# Editing a minibinder against a Streptomyces DUF4232 protein

Our target was a DUF4232 domain-containing protein from Streptomyces.

Target sequence: MGLGRADAGAGQIYYRLTFENPSEAPCTLRGFPGVSLIARDGGVIGAPAEREGATRAQTVIGPGKAAHVTLHTLNRGIDDSACWDPPDHLRVYPPGSAEALTLRAPELRICGDRFTTTAVGG

Starting binder: SVSFGLAKPIAAARRLARKFLEQPGLKEMTVRKEMKPAQGDTVIVDFKFIRDPENPNLAEITMNLLNLTTGRKSTFTFYLFKNDPPPAEAQ

Structure prediction before any mutation:
Amino acid sequence: MGLGRADAGAGQIYYRLTFENPSEAPCTLRGFPGVSLIARDGGVIGAPAEREGATRAQTVIGPGKAAHVTLHTLNRGIDDSACWDPPDHLRVYPPGSAEALTLRAPELRICGDRFTTTAVGG
Amino acid sequence: SVSFGLAKPIAAARRLARKFLEQPGLKEMTVRKEMKPAQGDTVIVDFKFIRDPENPNLAEITMNLLNLTTGRKSTFTFYLFKNDPPPAEAQ
């Protein structure tokens, strides 16, 4: 799972969260991931990402291929007090999974009380 | 990148990481397992657990996989906090 800043404009900030299939068999994903910001002590920062946009049809991800979701927040508008505390990690539940994977995300900033994710897309 | 096709190795890694984290004097641990998923090739998984130097309740987990049929090697790194909720508790 990789996190990258995908786009910025008109006060909007987008990050791409990538789901890879490293196995030798096709895998399927359908729906929205669970995504939370995690502090250095393991506590949750703010609220989990809300769903944005329509639920998509099932996505089949072949061996060595990937799918992604877009995380959406606002640009730091007035001052740093409009942003949640900086996270240390991001906790991600793939769609339909009760097991989370946690990755380092120290550069991620969620501002304007806007934190959403799209469904897994193709 | 999230590796969702490795549910069994990831679940094993999380169980081992919790055991590792319950041993506060241990700074690293390694485990090797041969695993055969219900569908797919047998893999050798080398698990490496490293305790975070700044947070003794945080483990870095590295899985190194070797697919015994194809010879393909993969490496995945993720993290577990000792007090992370069990499955289905979060959200």

Every structure and every effect on binding here was computed, not measured.

## S1→Y and D52→W

Our first mutant combined S1→Y with D52→W, and gave a predicted loss against the starting design, our initial reference. Both edits sat in binder loops: S1 had no stable partner, while D52 formed a salt bridge with target R104. Tryptophan removed that charge, but the mutant could not be placed reliably on the target, so neither edit could be singled out.

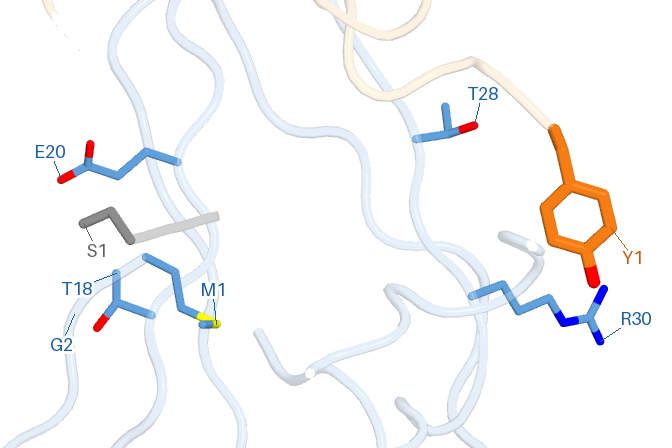
S1→Y overlaid on the reference pose, with the old side chain gray, the new one orange, and target M1, G2, T18, E20, T28 and R30 blue. Dashes in these pictures mark polar contacts in a single prediction; the text goes by what most predictions agree on, which may be fewer bonds.

## F76→G

F76→G, in the binder's fifth strand, brought a predicted loss. The phenylalanine had rested against target P22, and with glycine the binding arrangement became uncertain. Glycine has no side chain and frees the backbone, so a loosened strand may have mattered more than the missing ring.

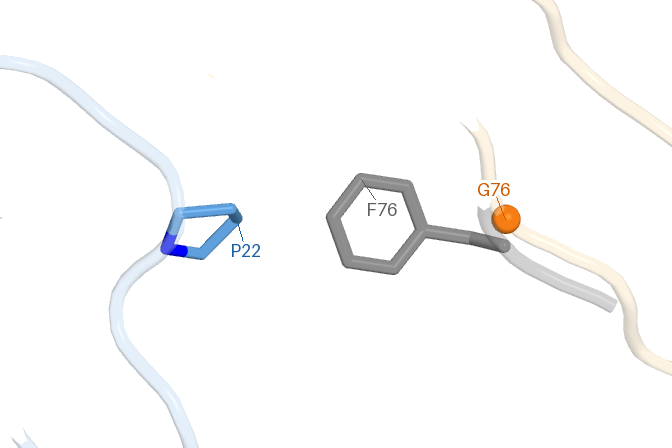
F76→G beside target P22.

## S1→Y and D52→F

Pairing S1→Y with D52→F produced a predicted loss. Again an aromatic ring replaced the aspartate that had paired with target R104, and again no dependable pose emerged. Notice that both D52 mutants also carried Y1, so the cost could have come from either position.

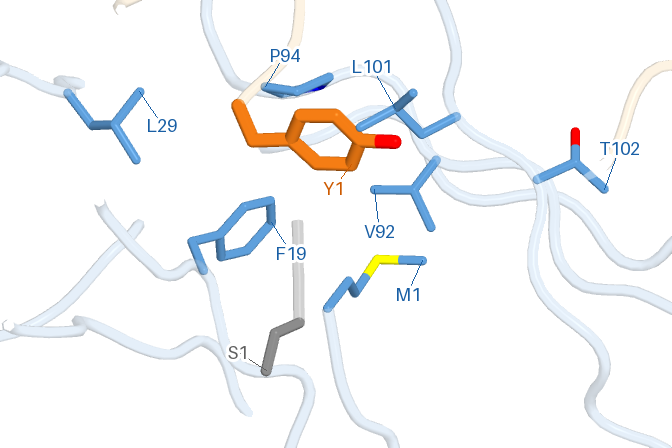
S1→Y overlaid on the reference pose, with target M1, F19, L29, V92, P94, L101 and T102.

## V2→I and F4→N

In the first strand, V2→I and F4→N together led to a predicted loss. Binder V2 had only grazed target E20, while F4 lay against target C27. The new contacts could not be trusted. Putting polar asparagine in place of a hydrophobic ring was a plausible cause, although the larger isoleucine may have contributed.

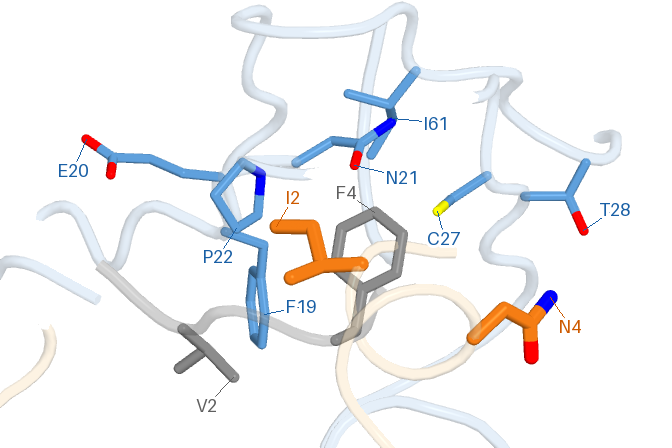
V2→I and F4→N overlaid on the reference pose, with target F19, E20, N21, P22, C27, T28 and I61.

## D84→E

The loop edit D84→E left predicted binding about the same. The aspartate had made a salt bridge with target R91; glutamate, one carbon longer, merely brushed target R91 and T102. A backbone hydrogen bond between binder A88 and target A98 also disappeared. Apparently neither interaction was decisive, and the reference kept D84.

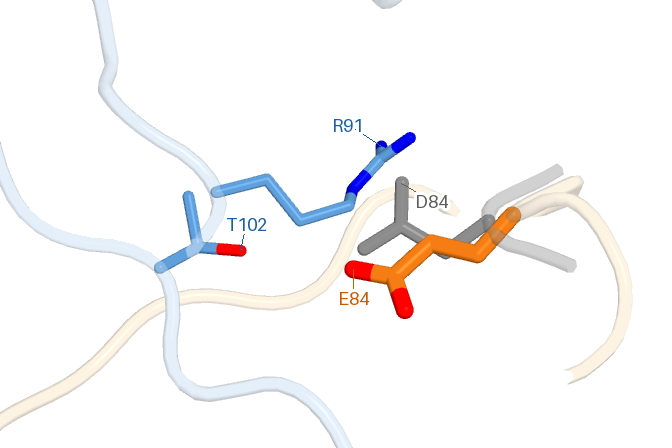
D84→E with target R91 and T102.

## S1→Y and L58→Y

With S1→Y and L58→Y, we saw a predicted loss. Binder L58, in the fourth strand, had been in glancing contact with target H89 and R104, and the mutant's placement was too uncertain to show what tyrosine did there. Every mutant carrying Y1 had fared worse, but none had carried it alone.

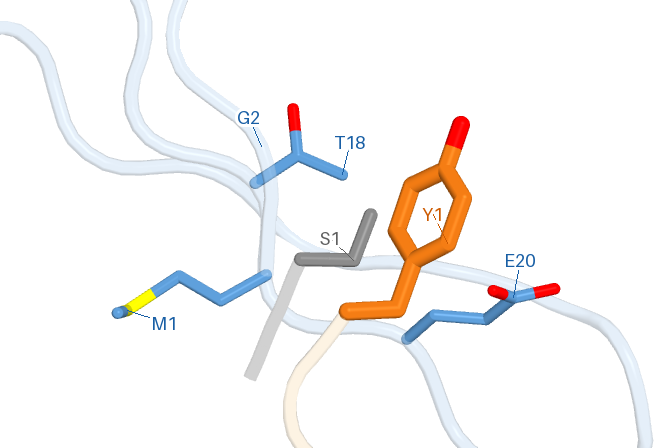
S1→Y with target M1, G2, T18 and E20.

## R14→K

R14→K, in the first helix, gave a predicted gain and became the reference. Lysine preserved arginine's salt bridge to target E99 and its hydrogen bond to the backbone of target A100, and added close packing against E99. The slimmer positive side chain may simply have fitted better. Meanwhile, the salt bridge from binder D52 to target R104 vanished, suggesting that it was dispensable.

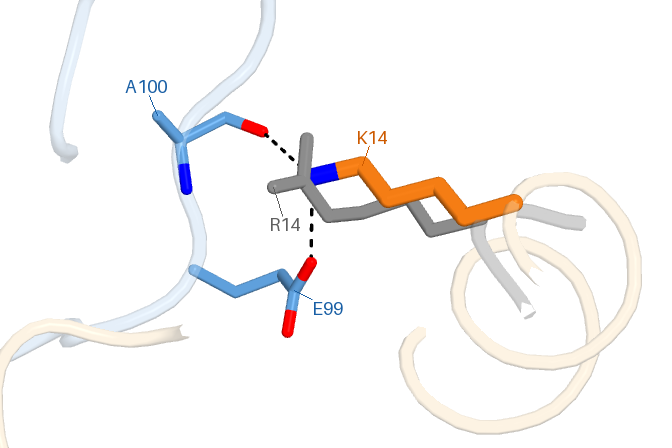
R14→K with target E99 and A100.

## I10→W

One helical turn away, I10→W caused a large predicted loss. The isoleucine had made hydrophobic contact with target L101, whereas the mutant had no reliable pose. Tryptophan is hydrophobic too, so its bulk was the likelier problem, either against the target or within the binder itself.

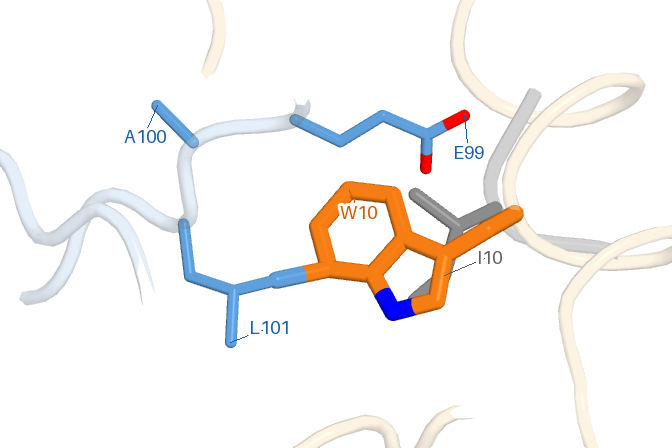
I10→W with target E99, A100 and L101.

## N55→H and T70→Y

The loop edits N55→H and T70→Y came with a large predicted loss. Binder N55 had hydrogen-bonded to the backbone of target R40, and T70 had lightly touched target E24. Rings might have been hard to accommodate where compact polar groups had been, but without a trustworthy pose the contacts could not tell us which edit mattered.

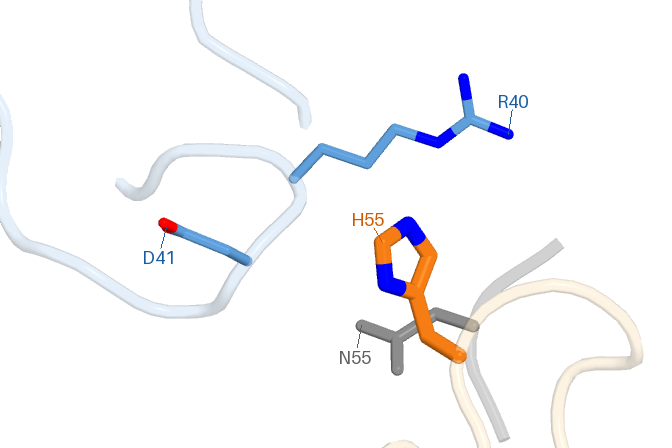
N55→H with target R40 and D41.

## S3→Y and F76→V

The strand edits S3→Y and F76→V yielded a predicted gain, and both joined K14 in the reference. Serine had lacked a consistent partner, but tyrosine reached target L101. Valine maintained the contact with target P22 and, unlike glycine, generally suits a strand. Around target E24, binder N67 gained a contact while binder R72 lost its salt bridge. Extra hydrophobic burial by Y3 was an appealing explanation, but neither edit was tested alone.

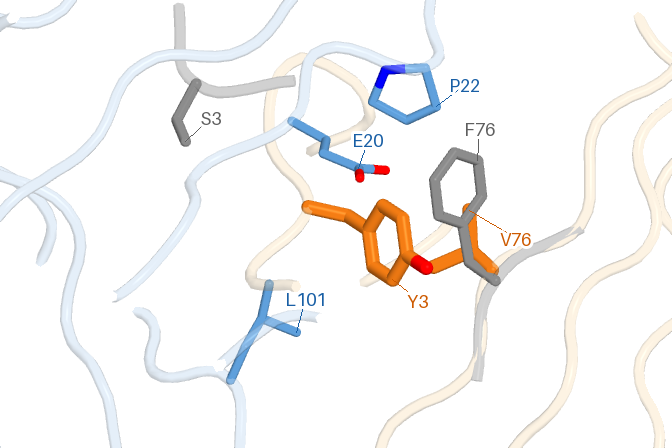
S3→Y and F76→V with target E20, P22 and L101, the old binder overlaid on the new pose.

## I10→V and A88→M

Predicted binding hardly moved with I10→V and A88→M. The smaller valine still met target L101, and methionine, in the binder's tail, turned a faint contact with target A98 into a fuller one. Both edits may have been neutral, or their effects may have cancelled. Neither was carried forward.

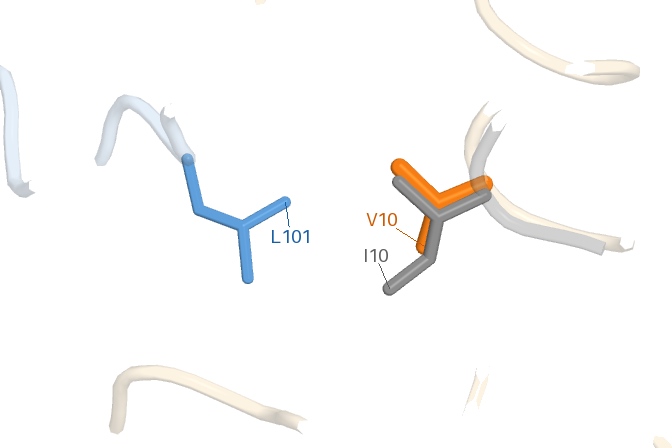
I10→V beside target L101.

## F4→M

Back in the first strand, F4→M delivered a predicted gain and entered the reference. By this point, F4 had been nestled among target F19, E20, N21, C27, L29 and I61. Methionine gave up N21 and I61, kept the others and reached target P94, while its backbone hydrogen-bonded to that of target E20.

A flexible hydrophobic chain may have filled this patch while letting the binder and target strands pair more closely. Elsewhere, binder R72 gained a hydrogen bond to the backbone of target S23, and binder V76 lost contact with target P22.

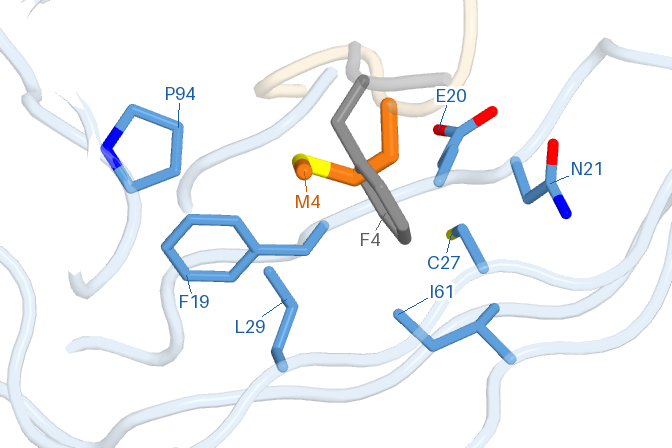
F4→M with target F19, E20, N21, C27, L29, I61 and P94.

## V2→F

A predicted loss followed V2→F. In this reference, V2 was tucked against target L17, F19, V92 and L101, with backbone hydrogen bonds to target T18 and E20. Phenylalanine retained those bonds and the F19 and L101 contacts, but exchanged L17 and V92 for target P94. Next door, binder Y3 lost target E20, while binder M4 picked up target N21. The ring was probably too large to sit where valine had.

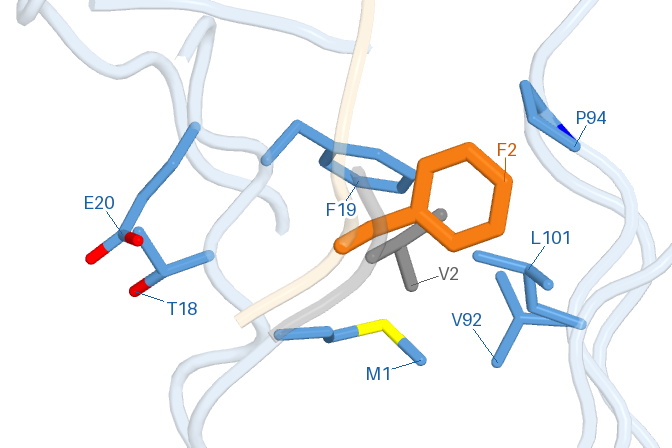
V2→F with target M1, T18, F19, E20, V92, P94 and L101.

## E54→I

E54→I made no appreciable difference to predicted binding, so the reference stood. This loop position traded a salt bridge with target R40 for packing against the same residue, and binder R72 lost its hydrogen bond to target S23. Arginine has a hydrocarbon stem as well as a charged tip, which may explain why either partner served.

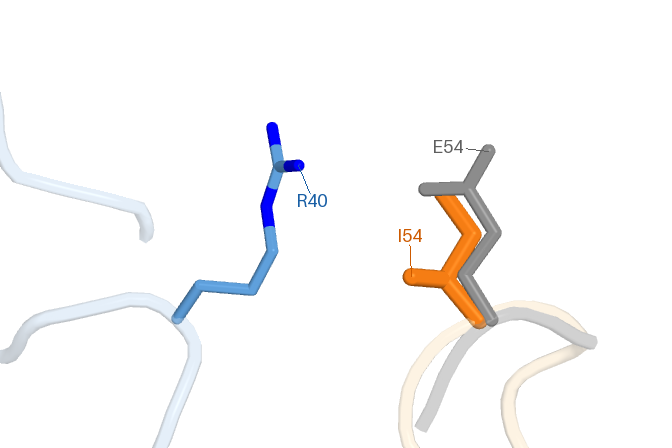
E54→I beside target R40.

## F81→I

In the fifth strand, F81→I resulted in a large predicted loss. The ring had spanned target I38, D41, G42 and H89; isoleucine reached only G42. Binder Y79 also lost target L103, although binder S74 gained a hydrogen bond to the backbone of target P22. Hydrophobicity alone seemed insufficient here, since this surface appeared to need the breadth of a flat ring.

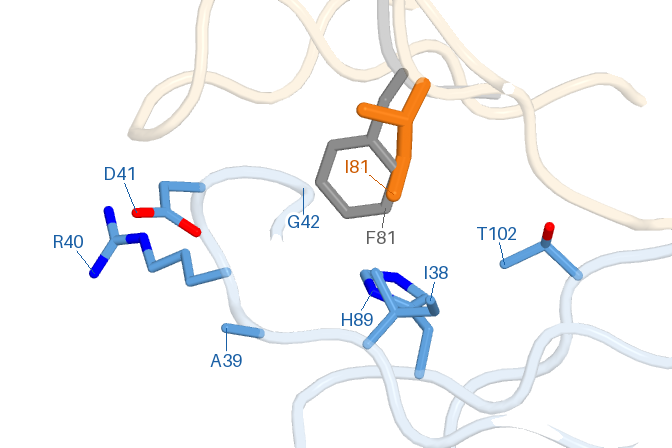
F81→I with target I38, A39, R40, D41, G42, H89 and T102.

## L6→Y

The loop edit L6→Y came out about level in predicted binding and was not retained. Tyrosine kept leucine's contact with target P22 and added target S23. Binder D52 gained a salt bridge to target R40, and binder S74 a hydrogen bond to target P22. However, binder Y3 and I10 both left target L101, and binder T70 lost its hydrogen bond to target E24. These changes plausibly offset one another.

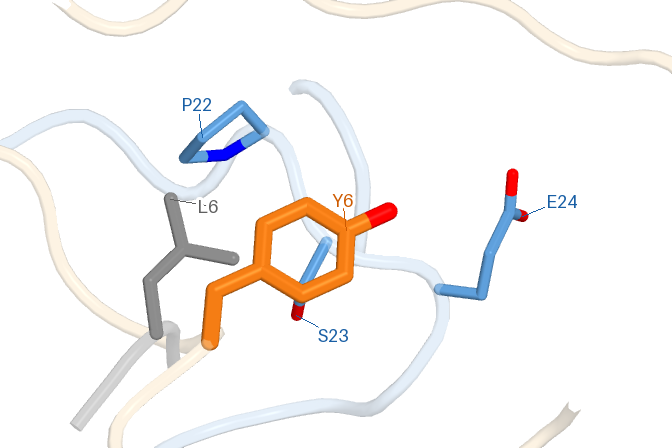
L6→Y with target P22, S23 and E24.

## V2→T

For V2→T, the outcome was a predicted loss. Threonine resembles valine in shape, with a hydroxyl replacing a methyl group. Yet it gave up valine's hydrophobic contacts and the backbone bonds to target T18 and E20, instead touching target T28 and hydrogen-bonding to its backbone. Binder Y3 and M4 both lost target E20, and M4 also lost target F19. The cost of burying a hydroxyl may have displaced the strand.

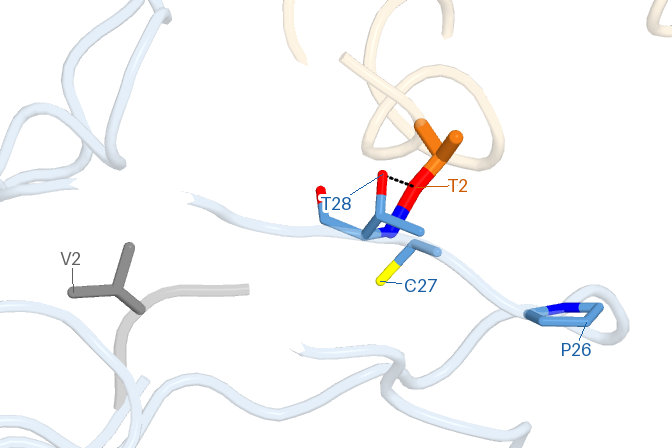
V2→T with target P26, C27 and T28, the old binder overlaid on the new pose.

## S3→Y, F4→M, R14→K and F76→V together

The best design overall carried S3→Y, F4→M, R14→K and F76→V. It showed a large predicted gain over the start, with a confidently modelled interface.

Final binder: SVYMGLAKPIAAAKRLARKFLEQPGLKEMTVRKEMKPAQGDTVIVDFKFIRDPENPNLAEITMNLLNLTTGRKSTVTFYLFKNDPPPAEAQ

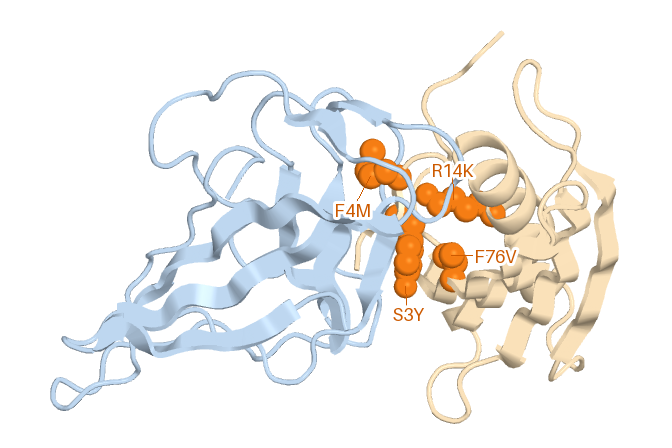
The final complex, with the target pale blue, the binder pale orange, and side chains that differ from the start as orange spheres.

So what did this target want from a binder? The predictions favored a first strand paired with the backbone of target T18 and E20. That strand did best with small, nonpolar valine at position 2 and flexible methionine at position 4, both against target F19. Binder Y3, I10 and F78 gathered around target L101, although the gain with Y3 was never separated from V76. At position 14, lysine was preferred over arginine opposite target E99.

In the fifth strand, the predictions favored aromatic F81 across target I38, D41, G42 and H89, with binder Y79 nearby pairing with the backbone of target T102. The loop salt bridges from binder positions 52, 54 and 84 appeared less important.

What the predictions argued against was a bulky ring or a polar group at binder position 2, tryptophan at 10, glycine at 76, replacing the ring at 81 with a branched chain, and putting rings at 55 and 70 together.